The binder covered an exposed β-strand of the Bacillota tRNA(adenine(34)) deaminase, together with a largely hydrophobic helix beside it, the adjoining loops and part of the N-terminal helix. The starting design, an 81-residue minibinder, paired its first strand with the target strand and laid its second helix alongside.

Target sequence: MNDQEFMGYAIEEAKKAEALGEVPIGAIIVYQGDIIASAFNLREKLQTTSSHAEMLAIDKANETMGSWRLEDCTLYVTLEPCPMCAGAILQSRIARVVYGANDPKAGCAGRYLTY

Starting binder sequence: GLMFVVERRPDPNDPNKDMFILHIFRFRNGREEEFAISATKSEPDADVRRRFNRILARFSERERAPVRRAFFMRMFLVRPQ

All structures and effects were computed rather than measured, each effect by comparing predicted interfaces. Every design was derived from, and compared with, the best binder up to that point, called the parent.

## Design 1: E7R/R8K/A70K

Binder Glu7 formed a salt bridge with target Arg96, Arg8 hydrogen-bonded to the target backbone at Arg93 and Ala95, and Ala70 grazed target Tyr99. Together, E7R/R8K/A70K were predicted to be strongly deleterious. The complex could not be modelled reliably. Repulsion between Arg7 and target Arg96 may have contributed, but no mutation was isolated.

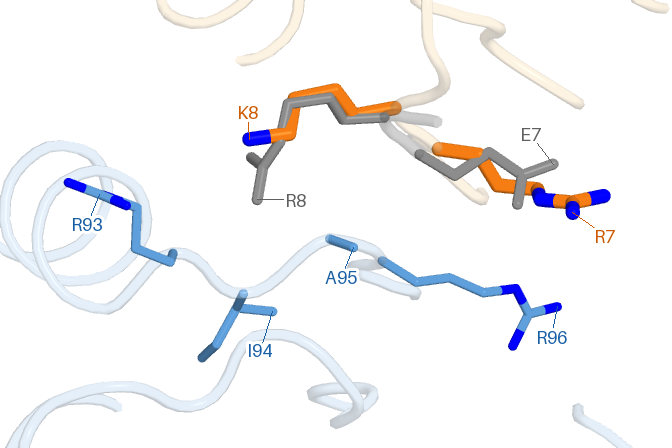
R8K and E7R near target Arg93 to Arg96, with old side chains in gray, new ones in orange and target residues in blue. Throughout, dashed lines are the polar contacts of just the one model drawn; the text counts only contacts that most of the models share.

## Design 2: F4Y/M73E

Binder Phe4 lay against target Tyr99 and shared a backbone hydrogen bond with it, while Met73 brushed target Glu80, Pro81, Ala86 and Tyr99. F4Y/M73E was also predicted to be strongly deleterious. No dependable binding mode emerged, perhaps because a hydroxyl and a carboxylate were costly to bury, the latter near target Glu80.

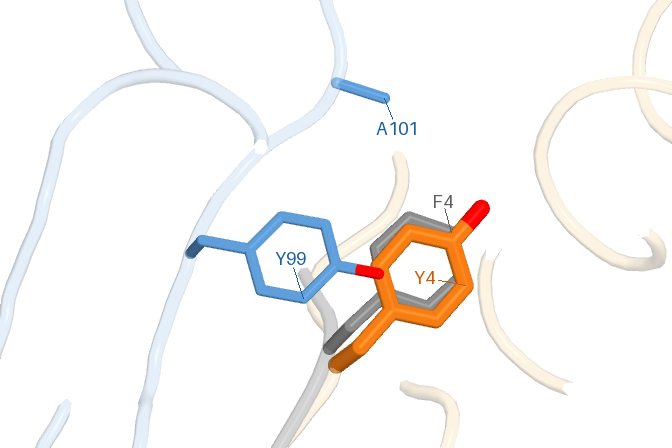
F4Y, overlaid on the parent's pose, with target Tyr99 and Ala101.

## Design 3: L2W/M3W/F27M

Binder Leu2 made a backbone hydrogen bond to target Ala101, Met3 contacted target Val98 and Leu113, and Phe27 rested on target Gln4 and Tyr115. The predicted effect of L2W/M3W/F27M was severely deleterious. Trp2 kept the bond and packed against Ala101, but Trp3 only skimmed the surface, Met27 had no persistent contact, and binder Glu32 lost its hydrogen bond to Gln4. The rigid indole at position 3 probably fitted less well than methionine.

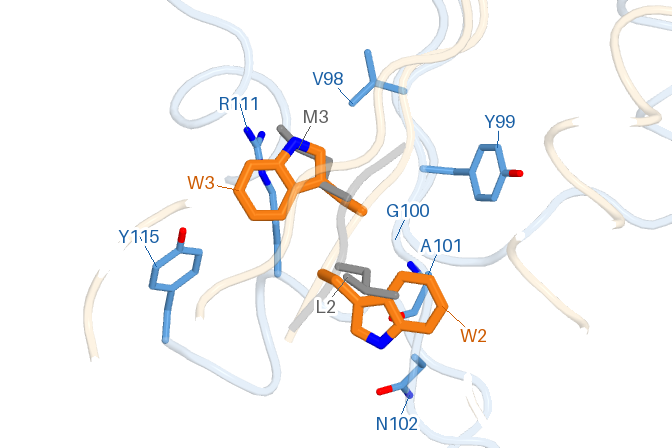
M3W and L2W beside target Val98 to Asn102, Arg111 and Tyr115.

## Design 4: F27L/F76M/L77E

Binder Phe27 touched target Gln4 and Tyr115, while Phe76 and Leu77, in the second helix, met target Ala86 and Val97, respectively. F27L/F76M/L77E proved highly deleterious in the prediction. The binder shifted, Leu27 retained only Tyr115, and both helix positions disengaged. A charge facing a hydrophobic patch was a plausible cause.

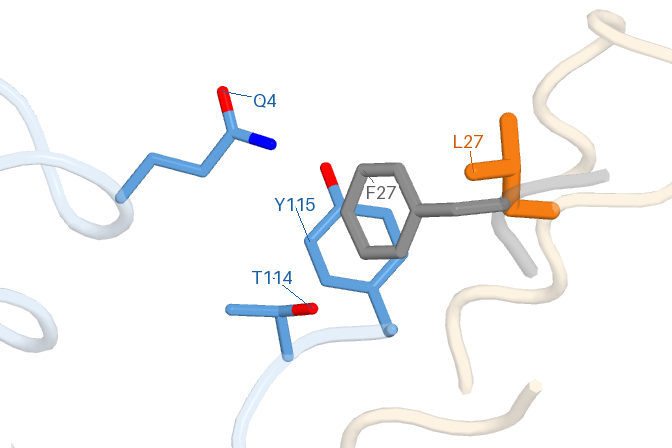
F27L with target Gln4, Thr114 and Tyr115.

## Design 5: E32R/L77D

Binder Glu32 hydrogen-bonded to target Gln4, and Leu77 packed against target Val97. E32R/L77D was predicted to be deleterious. The binder again moved, leaving Arg32 scarcely in reach of Gln4 and Asp77 without a stable partner. This reinforced the suspicion that an acid did not suit position 77.

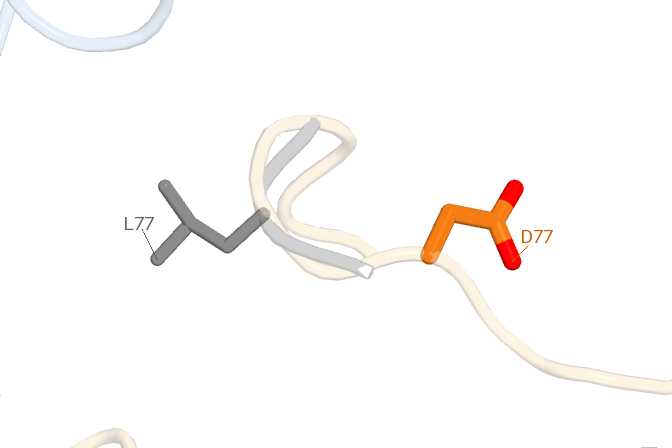
L77D, with the parent overlaid on the new pose and no target residue near enough to show.

## Design 6: M3R

Binder Met3 lay against target Val98 and Leu113. On its own, M3R was predicted to be strongly deleterious. Arg3 kept Val98 and hydrogen-bonded to target Tyr115, but no longer packed on Leu113. The polar contact apparently could not repay the loss of a well-fitting hydrophobic side chain.

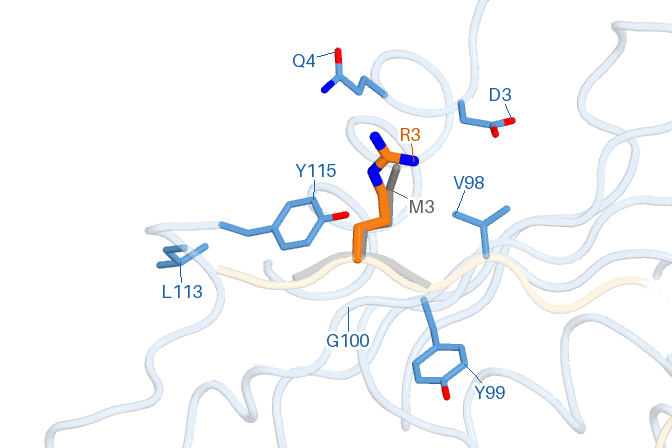
M3R among target residues including Val98, Leu113 and Tyr115.

## Design 7: V6I/F71Y

Binder Val6 paired through its backbone with target Val97, whereas Phe71 made no lasting target contact. V6I/F71Y was predicted to be beneficial, and this design became the parent. Neither residue gained a contact itself, but binder Met73, Phe76 and Leu77 newly reached target Ala86, Gly87 and Leu90, respectively, while Val5 left target Arg96. One or both mutations may have seated the helix better.

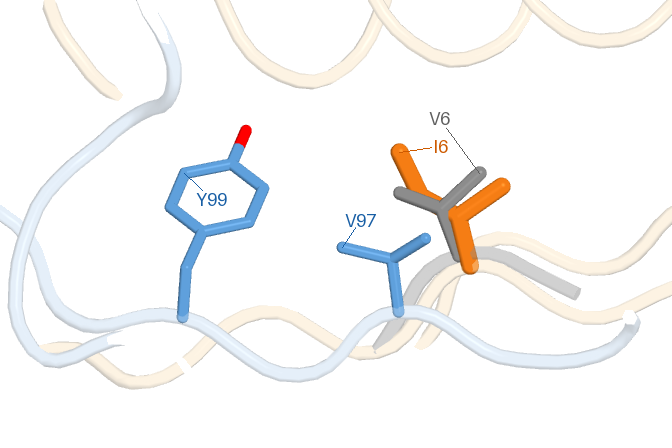
V6I beside target Val97 and Tyr99.

## Design 8: L77F

Binder Leu77 now packed against target Ile89 and Leu90. The prediction for L77F was deleterious. Phe77 kept Ile89 but exchanged Leu90 for Val97, and binder Leu2 lost its packing on target Ala101. In this parent, the ring may have slightly unsettled the surrounding fit.

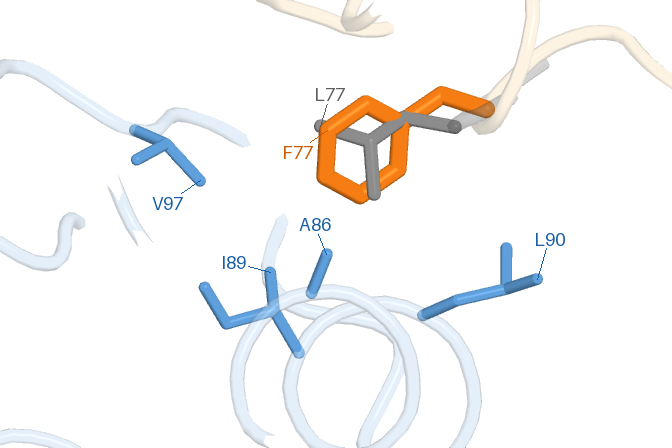
L77F with target Ala86, Ile89, Leu90 and Val97.

## Design 9: F4V/V5A/A70I

Binder Phe4 covered target Tyr99 and Ala101, Val5 contacted target Val98, and Ala70 lightly touched Tyr99. In combination, F4V/V5A/A70I were predicted to be deleterious. Val4 no longer reached Ala101, Ala5 made only glancing contacts, and Ile70 added nothing. The helix also gave up the contacts gained in design 7. Shrinking the strand's side chains probably left the interface underpacked.

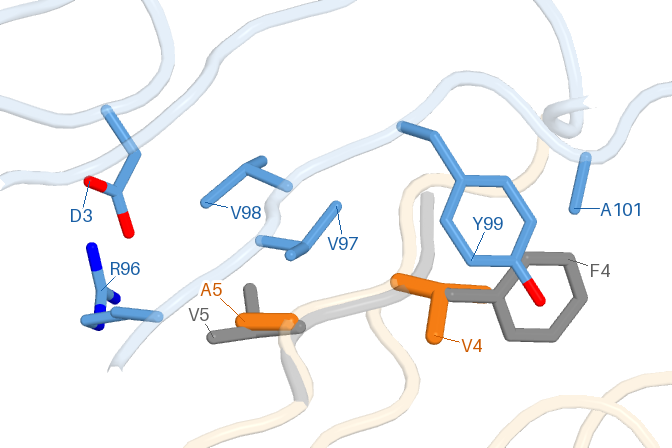
F4V and V5A along target Arg96 to Tyr99, with Asp3 and Ala101.

## Design 10: P80N

Binder Pro80, at the end of the second helix, had no regular contact with the target. P80N was predicted to be beneficial and was carried forward. Asn80 only brushed target Leu90, binder Arg8 moved its hydrogen bond from the backbone of target Arg93 to that of Leu90, and the salt bridge between binder Glu7 and target Arg96 disappeared. These contacts did not readily explain the gain, though removing proline may have relaxed the helix end.

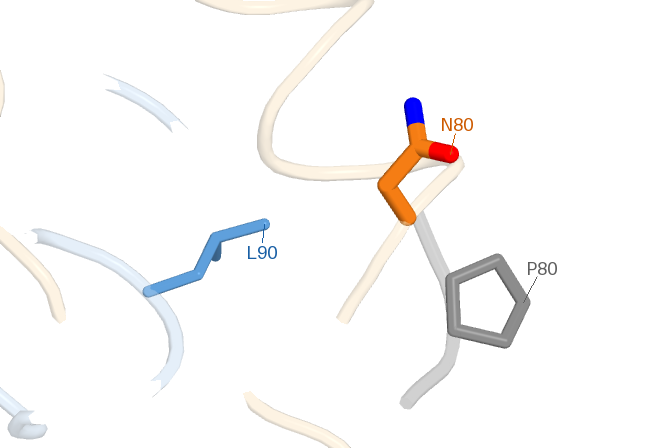
P80N near target Leu90, with the parent overlaid on the new pose.

## Design 11: R69I

Binder Arg69 packed against target Glu80 and formed a salt bridge with it. The single mutation R69I was predicted to be severely deleterious. Ile69 still touched Glu80 but could not pair with its charge, and binder Leu2, Phe4 and Pro66 all lost packing on target Ala101. The salt bridge therefore seemed to anchor this end of the interface.

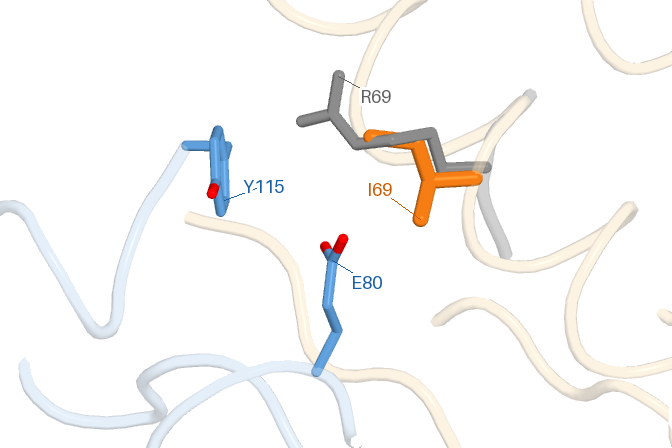
R69I with target Glu80 and Tyr115.

## Design 12: L77Y

In this parent, binder Leu77 contacted target Ala86 and Leu90. L77Y was predicted to be neutral, so leucine was retained. Tyr77 kept Leu90 and traded Ala86 for Ile89, suggesting that the patch could accept a ring without necessarily rewarding it.

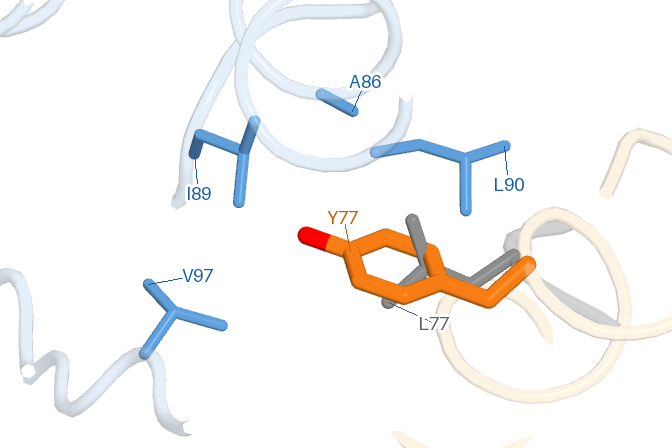
L77Y with target Ala86, Ile89, Leu90 and Val97.

## Design 13: F27Q/A70S

Binder Phe27 rested on target Gln4, and Ala70 grazed target Tyr99. The predicted effect of F27Q/A70S was neutral, and the parent was kept. Gln27 hardly reached Gln4, while Ser70 hydrogen-bonded to Tyr99. Either the loss and gain cancelled or neither mattered much.

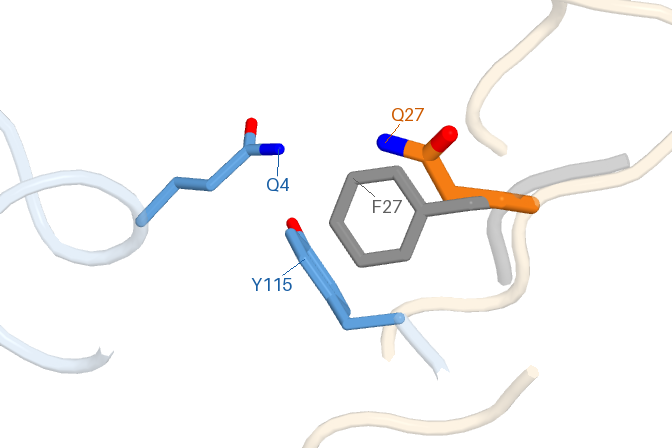
F27Q near target Gln4 and Tyr115.

## Design 14: R62E/M73L/L77F

Binder Arg62 formed a salt bridge with target Asp103, Met73 contacted target Pro81 and Ala86, and Leu77 lay on Ala86 and Leu90. R62E/M73L/L77F was predicted to be beneficial and gave the new parent. Glu62 lost the salt bridge, but Leu73 packed against target Pro81 and Tyr99, Phe77 spanned target Ala86, Ile89, Leu90 and Val97, and Phe76 regained target Gly87. Fuller hydrophobic packing was the likely reason. Since L77F alone had been unfavorable in design 8, any benefit from it presumably depended on Leu73 or the other changes made since.

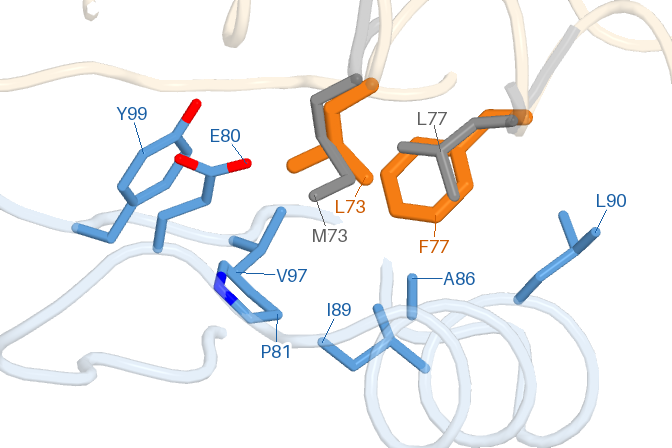
L77F and M73L against target residues including Pro81, Ala86, Ile89, Leu90, Val97 and Tyr99.

## Design 15: E7Y/R8P

Binder Glu7 lay against target Arg96. Arg8 packed along target Arg93 to Ala95 and hydrogen-bonded to the target backbone at Leu90 and Ala95. E7Y/R8P was predicted to be strongly deleterious. Tyr7 still met Arg96, but Pro8 kept only a faint contact with Ala95. Lacking both an amide hydrogen and a long side chain, proline probably released this end of the strand.

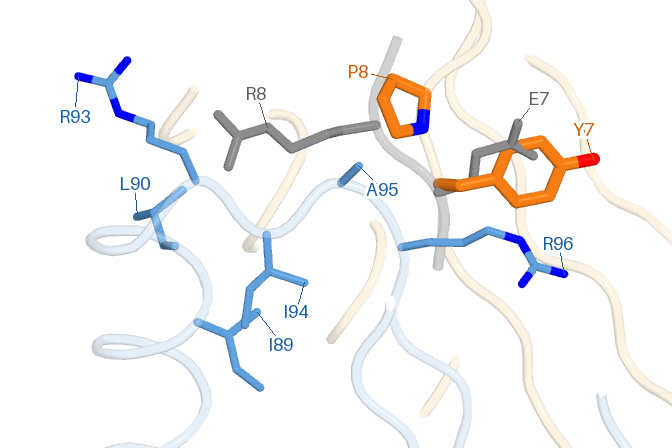
R8P and E7Y beside target Ile89, Leu90 and Arg93 to Arg96.

## Design 16: I6Y/P66A

Binder Ile6 was backbone-paired with target Val97, and Pro66 packed against target Ala101. The prediction for I6Y/P66A was deleterious. Tyr6 added packing on target Val97 and Tyr99 and a hydrogen bond to the latter, but binder Phe77 lost Val97 and Ala66 scarcely reached Ala101. The ring may have competed with Phe77 for space.

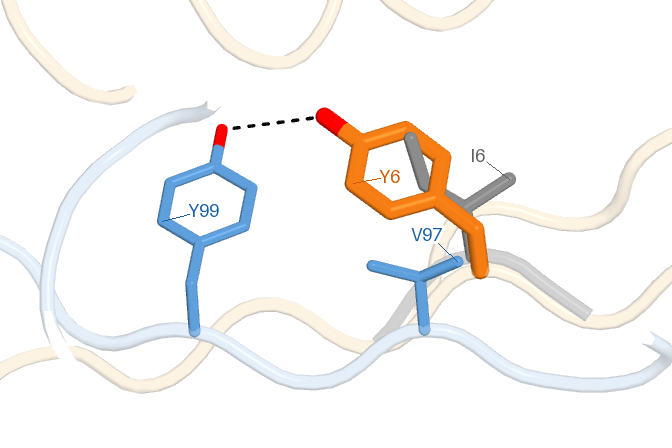
I6Y against target Val97 and Tyr99.

## Design 17: F4Y/E7F/R8Q

Binder Phe4 covered target Tyr99 and Ala101, Glu7 touched target Arg96, and Arg8 gripped the loop preceding it. F4Y/E7F/R8Q emerged from the prediction as highly deleterious. Phe7 kept Arg96, but Gln8 lost both of arginine's hydrogen bonds, Tyr4 left Ala101, and binder Leu2 lost its backbone bond to that residue. The strand pairing appeared to fray at both ends.

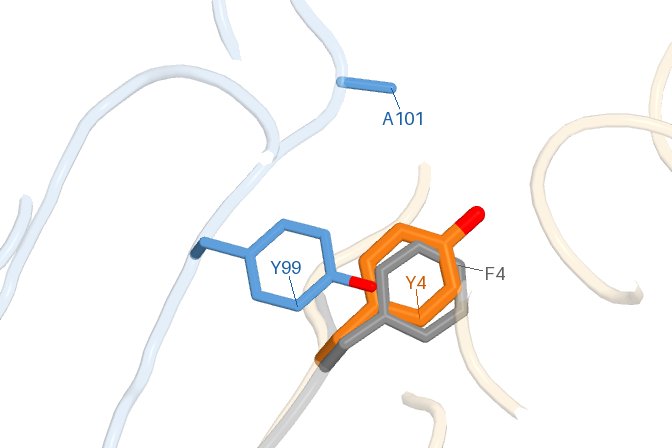
F4Y with target Tyr99 and Ala101.

## Design 18: V5M/I6V/F27L

Binder Val5 contacted target Val98, Ile6 paired with target Val97, and Phe27 lay on target Gln4 and Tyr115. V5M/I6V/F27L was predicted to be deleterious. Met5 additionally reached target Arg96 and Val6 kept its backbone bond, but Leu27 lost contact and binder Arg8 left target Ile94. The cost could have come from any of the three, including the reversal of V6I.

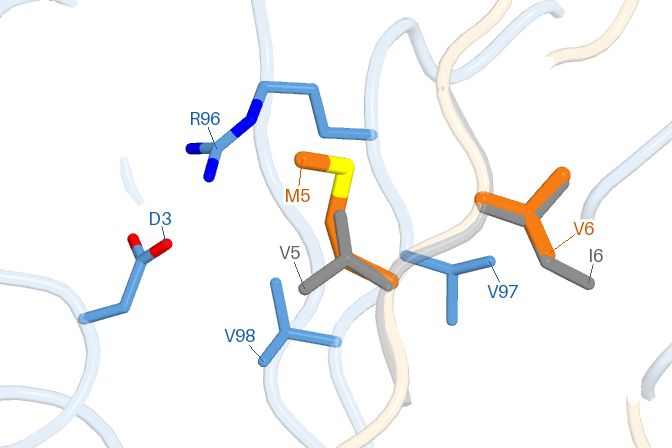
V5M and I6V near target Asp3 and Arg96 to Val98.

## Design 19: V5F

Binder Val5 packed against target Val98. V5F alone was predicted to be strongly deleterious. Phe5 still contacted Val98, so the contacts offered no explanation. Compact, β-branched valine may simply have suited the paired strand better.

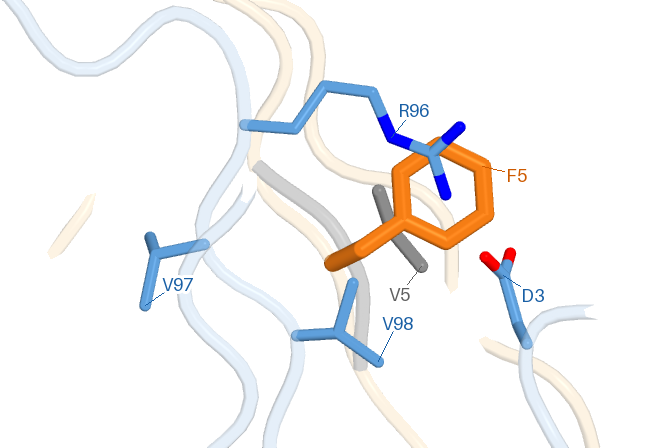
V5F near target Asp3 and Arg96 to Val98.

## The resulting binder

Design 14 was the best overall. It carried V6I/R62E/F71Y/M73L/L77F/P80N, and its confidently modelled interface was predicted to be far better than that of the starting design.

Final binder sequence: GLMFVIERRPDPNDPNKDMFILHIFRFRNGREEEFAISATKSEPDADVRRRFNRILARFSEEERAPVRRAYFLRMFFVRNQ

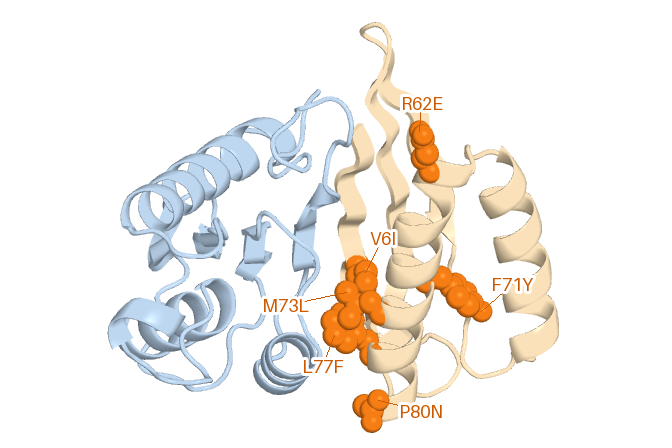
The final complex, with the target in pale blue, the binder in pale orange and side chains that differ from the start as orange spheres.

The predictions favored a binder strand whose backbone at positions 2, 4, 6 and 8 paired with target Ala101, Tyr99, Val97 and Ala95. Its preferred side chains were closely fitted hydrophobes: methionine at 3 against target Val98 and Leu113, phenylalanine at 4 over Tyr99 and Ala101, valine at 5 and isoleucine at 6. Arginine was favored at 69, opposite target Glu80, and probably at 8, although position 8 was never changed without position 7. On the binder helix, Leu73, Phe76 and Phe77 covered the hydrophobic surface formed by target Pro81, Ala86, Ile89, Leu90, Val97 and Tyr99, with the best residue at 77 depending on context. Asparagine was preferred to proline at binder position 80.

The predictions argued most directly against arginine at binder position 3, phenylalanine at 5 and loss of the positive charge at 69. Designs with acids at 73 or 77, or tyrosine at 4 or 6, also fared poorly, though always alongside other mutations. By contrast, the salt bridges to target Arg96 and Asp103 appeared dispensable.